# A minibinder at the strand edge of a universal stress protein

A phenylalanine projected from a helix of our target, the universal stress protein of Sandarakinorhabdus, and lay beside a largely hydrophobic strand. That was the site for an 80-residue minibinder. Every structure and every effect on binding here was computed by a prediction model, and none was measured.

The target sequence: MHEAATYLVVIDDSPESRVALRFAVLRAAHVGADVRLVSVVRPTEFMHFGSLQSVMAAEARDEALALLEQLAGEAEAEAGARPAITVLEGEPASVILAHVKDNPGIRALVLGTASRGTPGPLVSFFTGERAGSLPCVLMLVPGGLEPERLATIA

The starting binder: RFYIFVLGPLIFIGNDPDPDPDDDDILKRFDDLDDDFFYKEIDDDDPDYDEKTRRVLDIVADYIRGRKDEDELIDDIRRV

Predicted structure:
């Protein structure tokens, strides 16, 4: 059975992640691939008493989910298909790599690159010495990519 | 093999152990584009495989940091 490729898009609060999302959504619609949005929240610390940290972790997860639901709805409105959403917890590079390895239908990891300044830690990780460990295509989308050019290229 | 595909500002990097392209290969649809694109691959049996792949990744890192433009990116990779 041949299943459609999945593009995994990493969502954070950066503007370049939204450019990467739009590229992935338009490209996936063009080629018949699926889109999955992933956000990573901070590691949960061990708490025995329902502490402030447990409440803050739950709120962080809920906030990430709400953002992903909003973006999935916007993607559906633009391209006709609603991305699946996933929230992971842990160290971002490690949990994303594990997720890709656990889900072979993910054929691409889509990251936005900052238009100015230092590249984010995920871009640095996956273009560094460990680039060969990613079992799918790494797609790098510059955050400064103009909307018209993005729509033409996708 | 290791490959890099550059289409304008977009960079795709892959390490595909299967040398046979599949009809649903993620890069396949770009063949239909009228735009110029750049593609380079380094075979697993290249005696300089590790050196060449590291050089390509260093070039990409410089581009991402803003040290190179799109033309410089392609020119430098072509020389690898």
């Amino acid at each position: 059975m041949h299943e459609a490729a999945t593009y995994l898009v990493v969502i954070d609060d950066s503007p370049e992640s939204r450019v990467a999302l739009r590229f992935a959504v338009l490209r996936a619609a063009h080629v018949g691939a699926d889109v999955r949005l992933v956000s990573v929240v901070r590691p949960t610390e061990f708490m025995h008493f329902g502490s402030l940290q447990s409440v803050m972790a739950a709120e962080a997860r809920d906030e990430a989910l709400a953002l992903l639901e909003q973006l999935a709805g916007e993607a559906e409105a633009e391209a006709g298909a609603r991305p699946a959403i996933t929230v992971l917890e842990g160290e971002p590079a490690s949990v994303i790599l594990a997720h890709v390895k656990d889900n072979p239908g993910i054929r691409a990891l889509v990251l936005g690159t900052a238009s100015r300044g230092t590249p984010g830690p995920l871009v640095s990780f996956f273009t560094g010495e460990r680039a060969g460990s990613l079992p799918c295509v790494l797609m790098l989308v510059p955050g400064g990519l103009e909307p018209e050019r993005l729509a033409t290229i996708a | 093999r290791f490959y890099i595909f550059v289409l304008g500002p977009l960079i795709f990097i892959g390490n595909d152990p299967d040398p046979d392209p599949d009809d649903d290969d993620i890069l396949k649809r770009f063949d239909d584009l009228d735009d110029d694109f750049f593609y380079k691959e380094i075979d697993d049996d290249d005696p300089d495989y590790d050196e060449k792949t590291r050089r390509v990744l260093d070039i990409v890192a410089d581009y991402i940091r803003g040290r190179k433009d799109e033309d410089e990116l392609i020119d430098d990779i072509r020389r690898v």

At the outset, binder Ile11 and Ile13 made backbone hydrogen bonds with target Leu140 and Leu138, while binder Leu10 and Phe12 leaned on that phenylalanine, Phe23. Each mutant was built from the best design so far, which I call the reference, and compared with it. Edited residues always belonged to the binder.

## The paired strand and its flanks

The first mutant changed Pro9 to Gly, Asn15 to Leu and Asp50 to Lys. Pro9 had rested on target Pro142 and Arg149, Asn15 had hydrogen-bonded to the backbone of target Ala131, and Asp50 had no lasting partner. In this binder, the edits boosted predicted binding, and all were carried forward.

Gly9 and Leu15 only grazed the target and Lys50 stayed clear, but binder Asp35 gained a salt bridge to target Arg149. Glycine's flexibility may have let the loop settle, though no edit was tested alone.

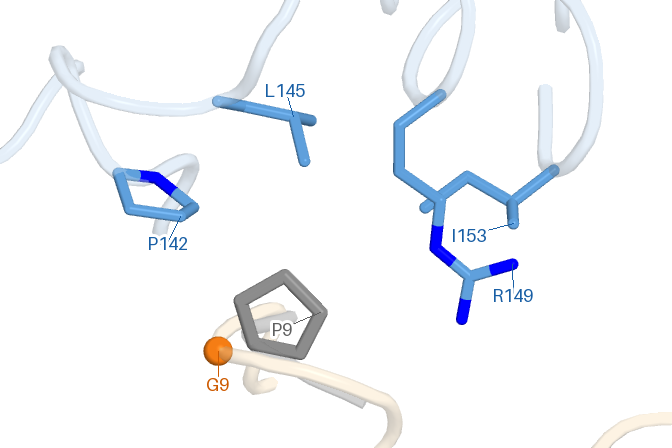
Pro9 to Gly near target Pro142 and Arg149, with the old side chain gray, the new one orange and target residues blue. Throughout, dashed lines are the polar contacts of just the one model drawn; the text follows the consensus of the predictions, so the two can differ.

Next came Ile13 to Val and Ile64 to Met. Ile13 had paired with target Leu138, and Ile64, on the binder's helix, had touched target Thr113, Pro119 and Leu140. Relative to the reference, modelled binding persisted essentially unchanged, and neither edit was kept. Valine preserved the pairing and methionine traded target Pro119 for Val123, so these hydrophobic replacements apparently did similar jobs.

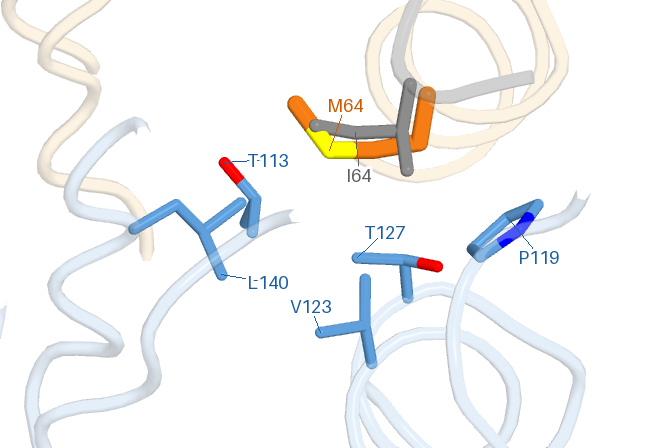
Ile64 to Met among target Thr113, Pro119, Val123 and Leu140.

Gly14 to Asn and Pro19 to Thr replaced residues that had only brushed target Cys136 and Arg107, respectively. The outcome was a predicted gain in binding, and this mutant became the reference.

Asn14 lay against target Val137, while Thr19 remained peripheral. Binder Leu15 now nestled against target Ala131 and Leu134 and made a backbone hydrogen bond with Cys136. Replacing a flexible glycine within the strand plausibly extended the pairing, although the threonine could have contributed.

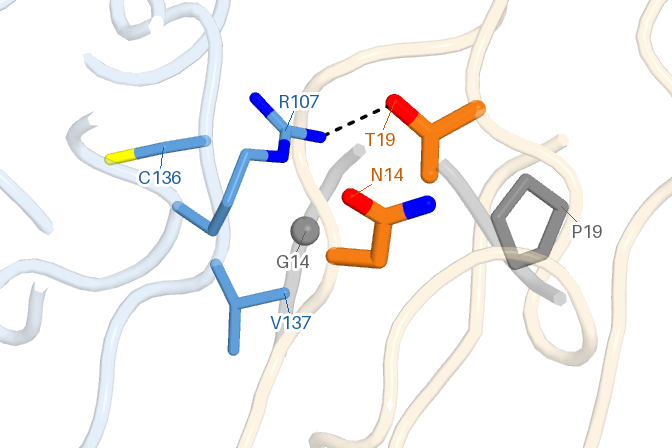
Gly14 to Asn and Pro19 to Thr, with target Arg107, Cys136 and Val137.

Then Gly9 to Ala, Asn14 to Asp and Lys28 to Glu were examined. Gly9 had skimmed target Leu140 and Pro142, Asn14 had met target Val137, and Lys28 had contacted target Arg27 and Val31. Computed binding was greatly diminished, and the reference stood. No reliable pose emerged, so contacts could not explain the loss.

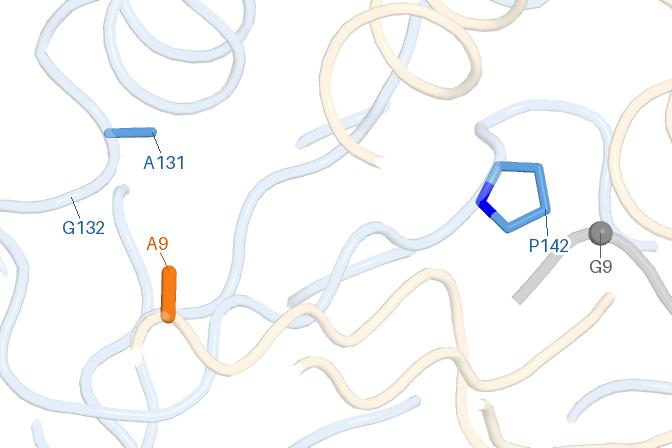
Gly9 to Ala overlaid on the reference pose, with target Ala131, Gly132 and Pro142.

Another mutant combined Asn14 to Ala, Leu15 to Ala and Ala61 to Ile. The first two positions had covered target Val137, Ala131 and Leu134, while Ala61 had hardly reached target Thr127. Introducing these edits kept predicted affinity about level, and they were set aside. The alanines made less contact and Ile61 settled onto target Thr127, so losses and gains may have cancelled.

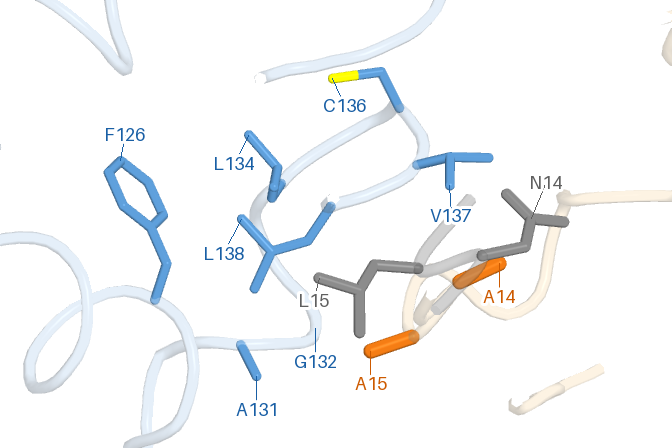
Leu15 to Ala and Asn14 to Ala near target Ala131, Leu134 and Val137.

Gly9 to Ile came with Ile11 to Phe and Asp23 to Tyr. Gly9 had sat near target Pro142, Ile11 had paired with target Leu140, and Asp23 had been free of the target. Together, the edits sharply reduced modelled binding and were dropped. The binder shifted, leaving none of the new residues in steady contact. Added bulk around the start of the strand was one possible cause.

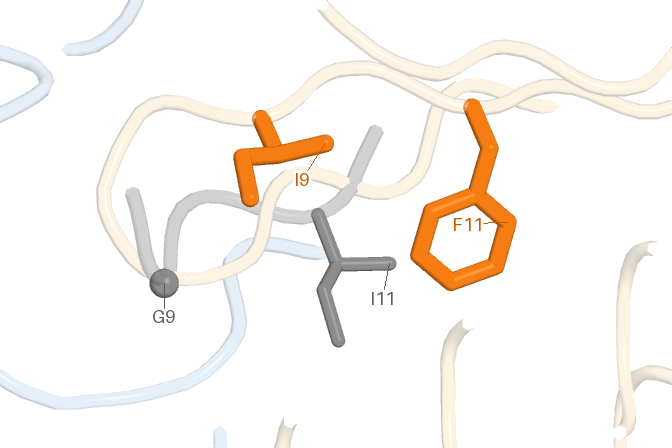
Ile11 to Phe and Gly9 to Ile, with the reference overlaid on the mutant's pose.

## The hydrophobic patches on either side

The next entry was Leu10 to Tyr, Asp35 to Glu and Arg54 to Tyr. Leu10 had sat among target Phe23, Val141 and Ile153, Asp35 had bridged to target Arg149, and Arg54 had bonded to the backbone of target Gly128. Predicted binding deteriorated severely, and the reference remained.

The binder lay differently, with Tyr10 by target Ala131 and Tyr54 by target His30, and the salt bridge was gone. Perhaps tyrosine was too large for the leucine's niche.

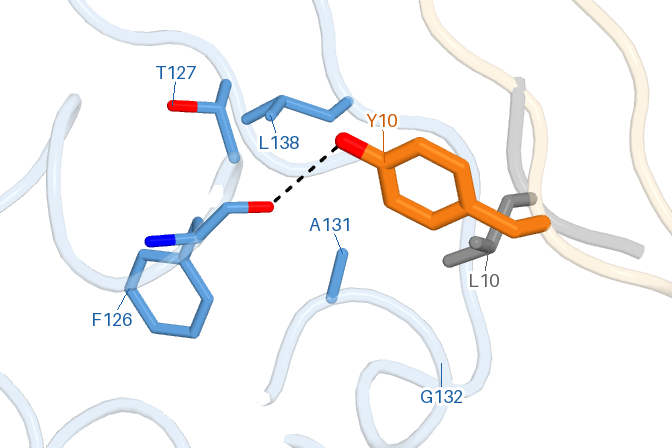
Leu10 to Tyr near target Phe126 and Ala131, with the reference overlaid on the mutant's pose.

Ile11 to Trp, Ile26 to Asp and Ile64 to Asp followed. Ile11 and Ile64 had shared target Leu140, while Ile26 had reached from a loop to target Tyr7, Arg107, Val137 and Met139. The result was a large computed loss of binding, and nothing was kept. There was no trustworthy pose, but placing carboxylates against hydrophobic surfaces would probably have been costly.

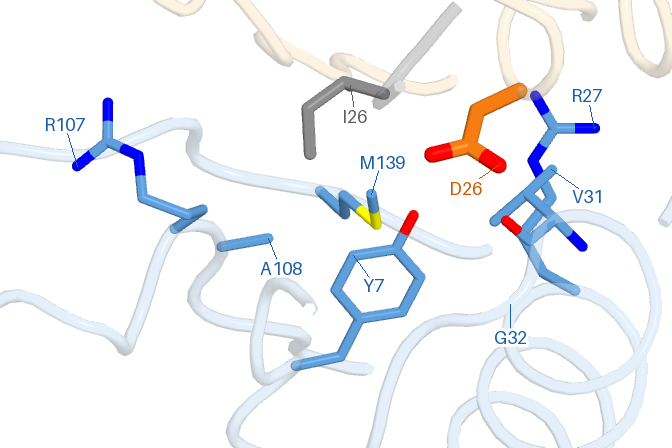
Ile26 to Asp overlaid on the reference pose, near target Tyr7, Arg107 and Met139.

With Gly9 to Thr and Arg65 to Leu, we came back to the glycine near target Pro142, along with a helix residue that had rested on target Pro119. Expected binding was much diminished, and both edits were discarded. In a different pose, Leu65 met target Val31 and Thr9 had no steady partner. Either edit could have been responsible.

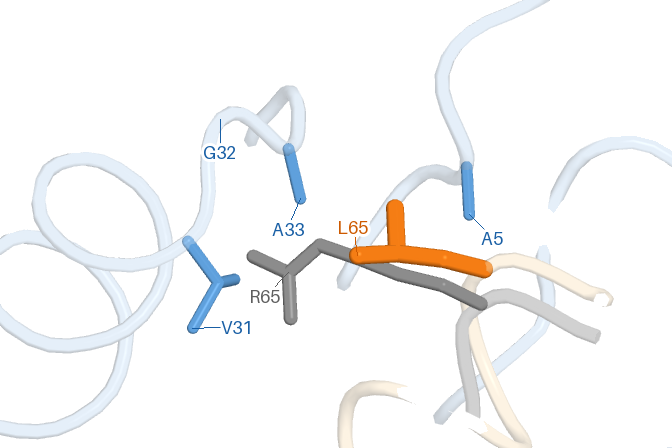
Arg65 to Leu near target Val31, with the reference overlaid on the mutant's pose.

Phe12 to Met, Phe30 to Met and Leu33 to Ile arrived together. Phe12 had touched target Phe23 and Met139, Phe30 target Arg27, and Leu33 target Ile153. What they did, basically, was leave predicted binding as it was, so the reference stayed. Met12 retained only Met139, Met30 loosened from Arg27, and Ile33 held its contact. Neither aromatic ring seemed essential.

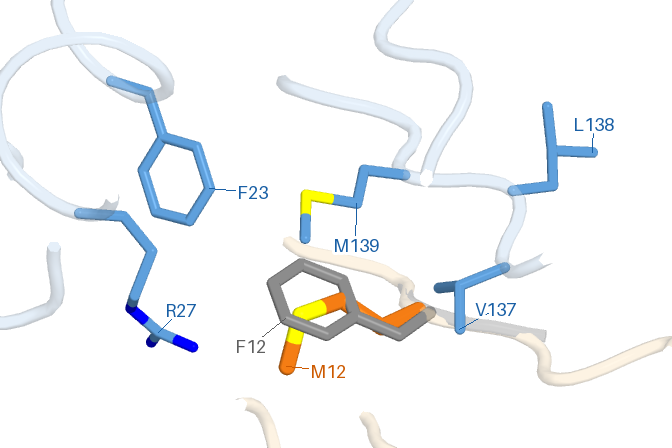
Phe12 to Met beside target Phe23, Arg27 and Met139.

Leu10 to Tyr returned, now with Asp24 to Glu and Arg29 to Glu. Leu10 had adjoined target Phe23, Asp24 had formed a salt bridge with target Arg107, and Arg29 had grazed target His30. Introducing them lowered predicted affinity steeply, and they were left behind. No dependable pose was available, though the recurring tyrosine was a natural suspect.

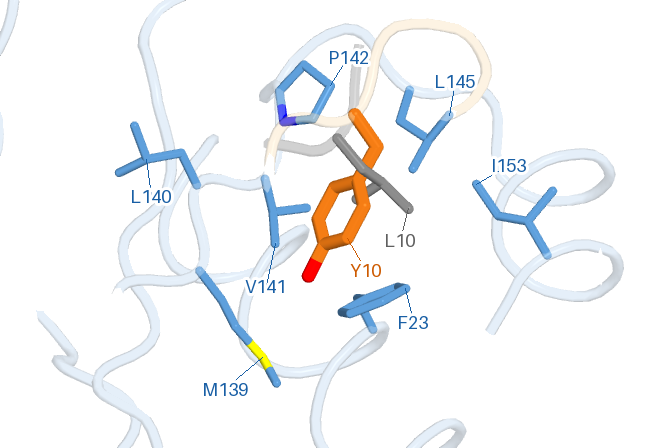
Leu10 to Tyr overlaid on the reference pose, among target Phe23, Val141 and Ile153.

## The polar rim and the strand beside it

Thr19 to Gln and Arg54 to Gln altered a faint contact with target Arg107 and a hydrogen bond to target Gly128. In this binder, they did not appreciably alter computed binding and were not adopted. Gln19 hydrogen-bonded to Arg107, and Gln54 lay against target Glu129. Exposed hydrogen bonds compete with water, which may explain why the exchange mattered little.

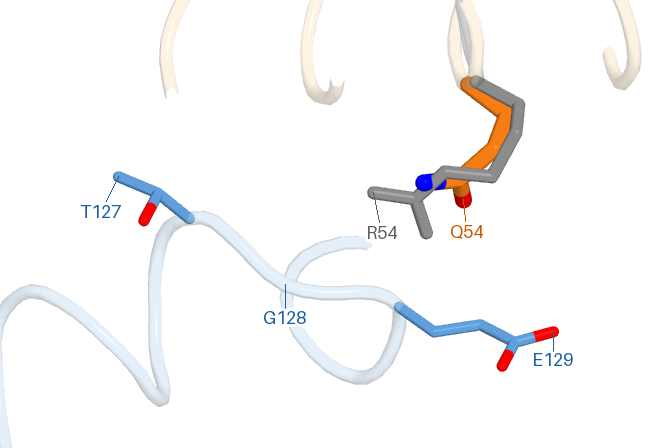
Arg54 to Gln beside target Thr127, Gly128 and Glu129.

Next were Ile11 to Phe, opposite target Leu140, and Ile26 to Val, on the patch around target Tyr7 and Val137. Against the reference, predicted binding held about steady, and neither was retained. Phe11 kept the backbone pairing, while Val26 kept Val137 but lost target Tyr7, Arg107 and Met139. Since Phe11 was accommodated here, its earlier companions, Ile9 and Tyr23, looked likelier causes of that mutant's loss.

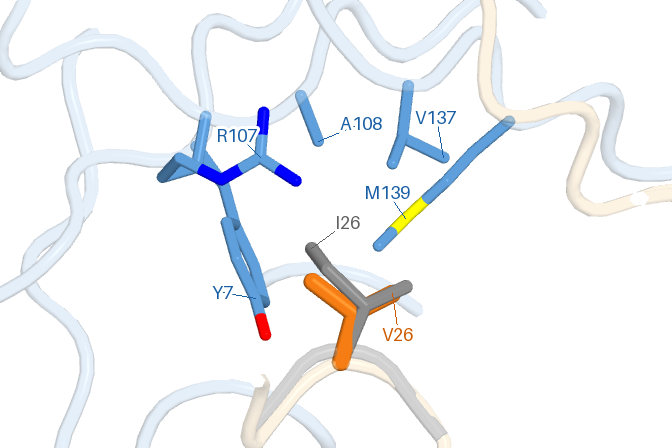
Ile26 to Val with target Tyr7, Arg107, Val137 and Met139.

Leu10 to Phe and Ile13 to Val changed the residues facing target Phe23 and Leu138. The outcome was a heavy loss of modelled binding, and the reference stood. Phe10 left the niche for target Ala131, and Val13 made backbone bonds to both target Leu138 and Leu140. Valine had been tolerated earlier, which pointed to the aromatic ring.

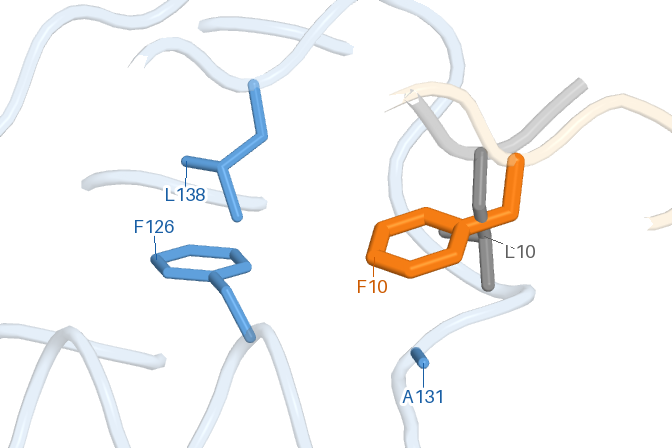
Leu10 to Phe near target Phe126, Ala131 and Leu138, with the reference overlaid on the mutant's pose.

Leu27 to Glu and Arg29 to Leu were examined at loop positions that had brushed target Arg27 and His30. Predicted binding was diminished, and the pair was dropped. Glu27 made no lasting contact, while Leu29 moved onto target Tyr7, Val137 and Met139. Binder Ile26 lost Tyr7, and binder Leu15 lost its bond to target Cys136. The new leucine may have competed with Ile26 and rearranged the loop.

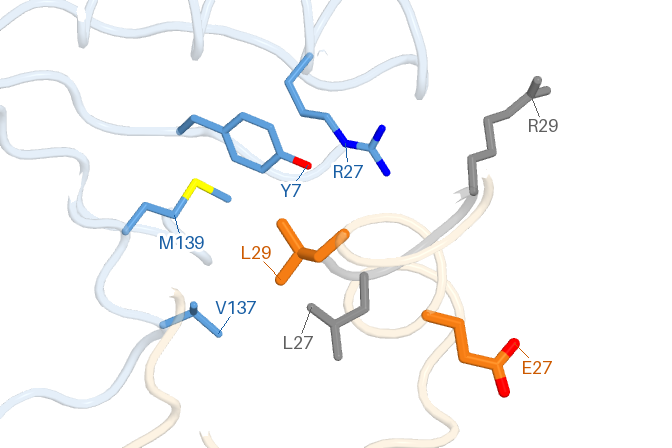
Arg29 to Leu and Leu27 to Glu near target Tyr7, Arg27 and Met139, with the reference overlaid on the mutant's pose.

## The strand's side chains and the helix

Leu10 to Ile, Asn14 to Val and Ile64 to Met involved residues that had lain on target Phe23, Val137 and Pro119, respectively. What they did was reduce computed binding drastically, and none was kept. Ile10 touched target Leu145 instead of Val141, and the bonds to target Cys136 and Arg149 disappeared. With Met64 tolerated before, the beta-branched side chains at 10 or 14 were likelier culprits.

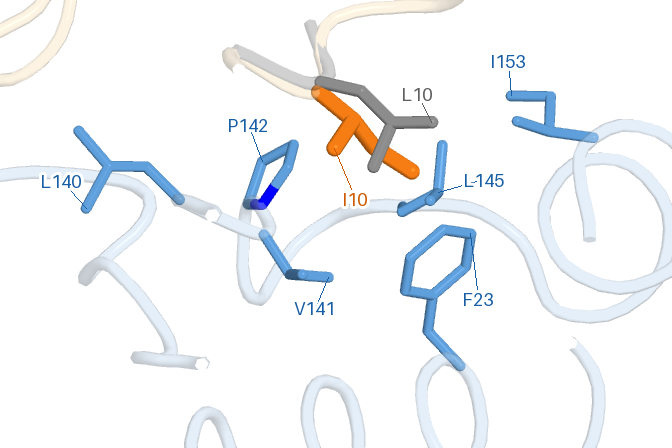
Leu10 to Ile among target Phe23, Val141, Leu145 and Ile153.

Phe12 to Lys and Leu27 to Met replaced the ring on target Phe23 and Met139 and a light contact with target Arg27. Introducing them lowered predicted affinity, so the reference remained. Lys12 lost Phe23 and sat near Arg27, which Met27 still only grazed. Methionine at 12 had also lost Phe23 without evident cost, suggesting that charge repulsion mattered here.

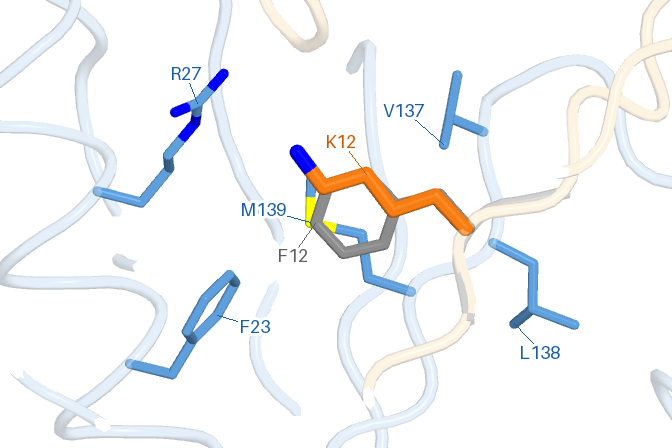
Phe12 to Lys near target Phe23, Arg27 and Met139.

Gly9 to Leu accompanied Ile64 to Ala. Gly9 had skimmed target Pro142, and Ile64 had covered target Thr113, Pro119 and Leu140. In this binder, the pair greatly reduced expected binding and was discarded. Leu9 pressed on Pro142, but Ala64 scarcely reached target Val123. Lost helix packing, a less flexible loop, or both could have accounted for it.

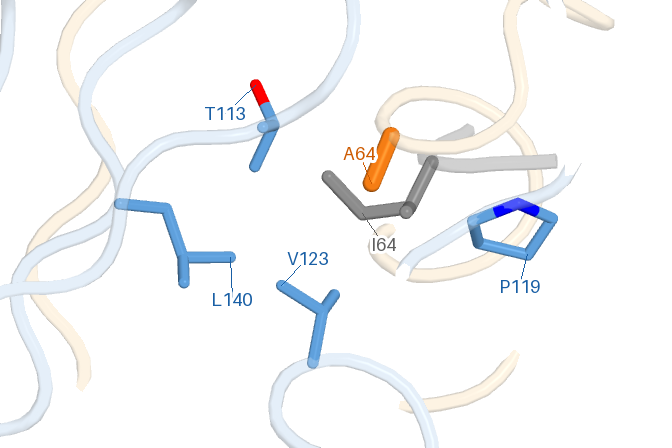
Ile64 to Ala with target Thr113, Pro119, Val123 and Leu140.

## The whole interface

The best design was the third mutant, carrying Pro9 to Gly, Gly14 to Asn, Asn15 to Leu, Pro19 to Thr and Asp50 to Lys. It was predicted to bind far better than the start, with a confidently modelled interface.

Its sequence: RFYIFVLGGLIFINLDPDTDPDDDDILKRFDDLDDDFFYKEIDDDDPDYKEKTRRVLDIVADYIRGRKDEDELIDDIRRV

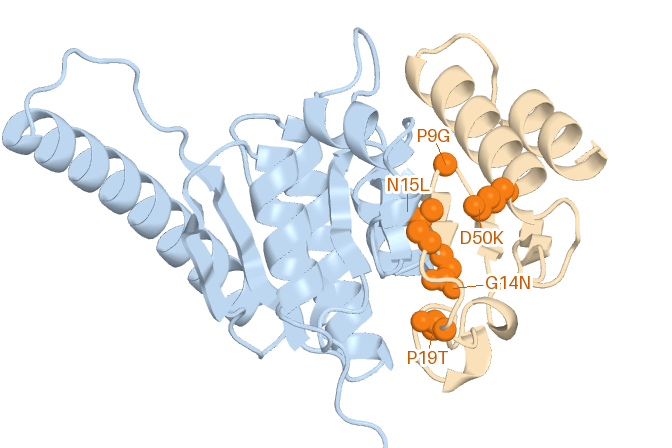
The final complex, with the target pale blue, the binder pale orange and side chains that differ from the start as orange spheres.

So what did this target want? The predictions favored a binder strand whose backbone at 11, 13 and 15 paired with target Leu140, Leu138 and Cys136. They favored leucine at 10 beside target Phe23, hydrophobic residues at 11 through 13, and asparagine and leucine at 14 and 15, although alanines there were tolerated alongside Ile61. Around that strand, they favored a branched hydrophobic residue at 26 and a sizeable one at 64, with binder Asp24 and Asp35 facing target Arg107 and Arg149.

They disfavored replacing Gly9 or Leu10, putting positive charge at 12 near target Arg27, adding acids at hydrophobic contacts, and shrinking residue 64. Because every mutant combined edits, each of these preferences remained an inference.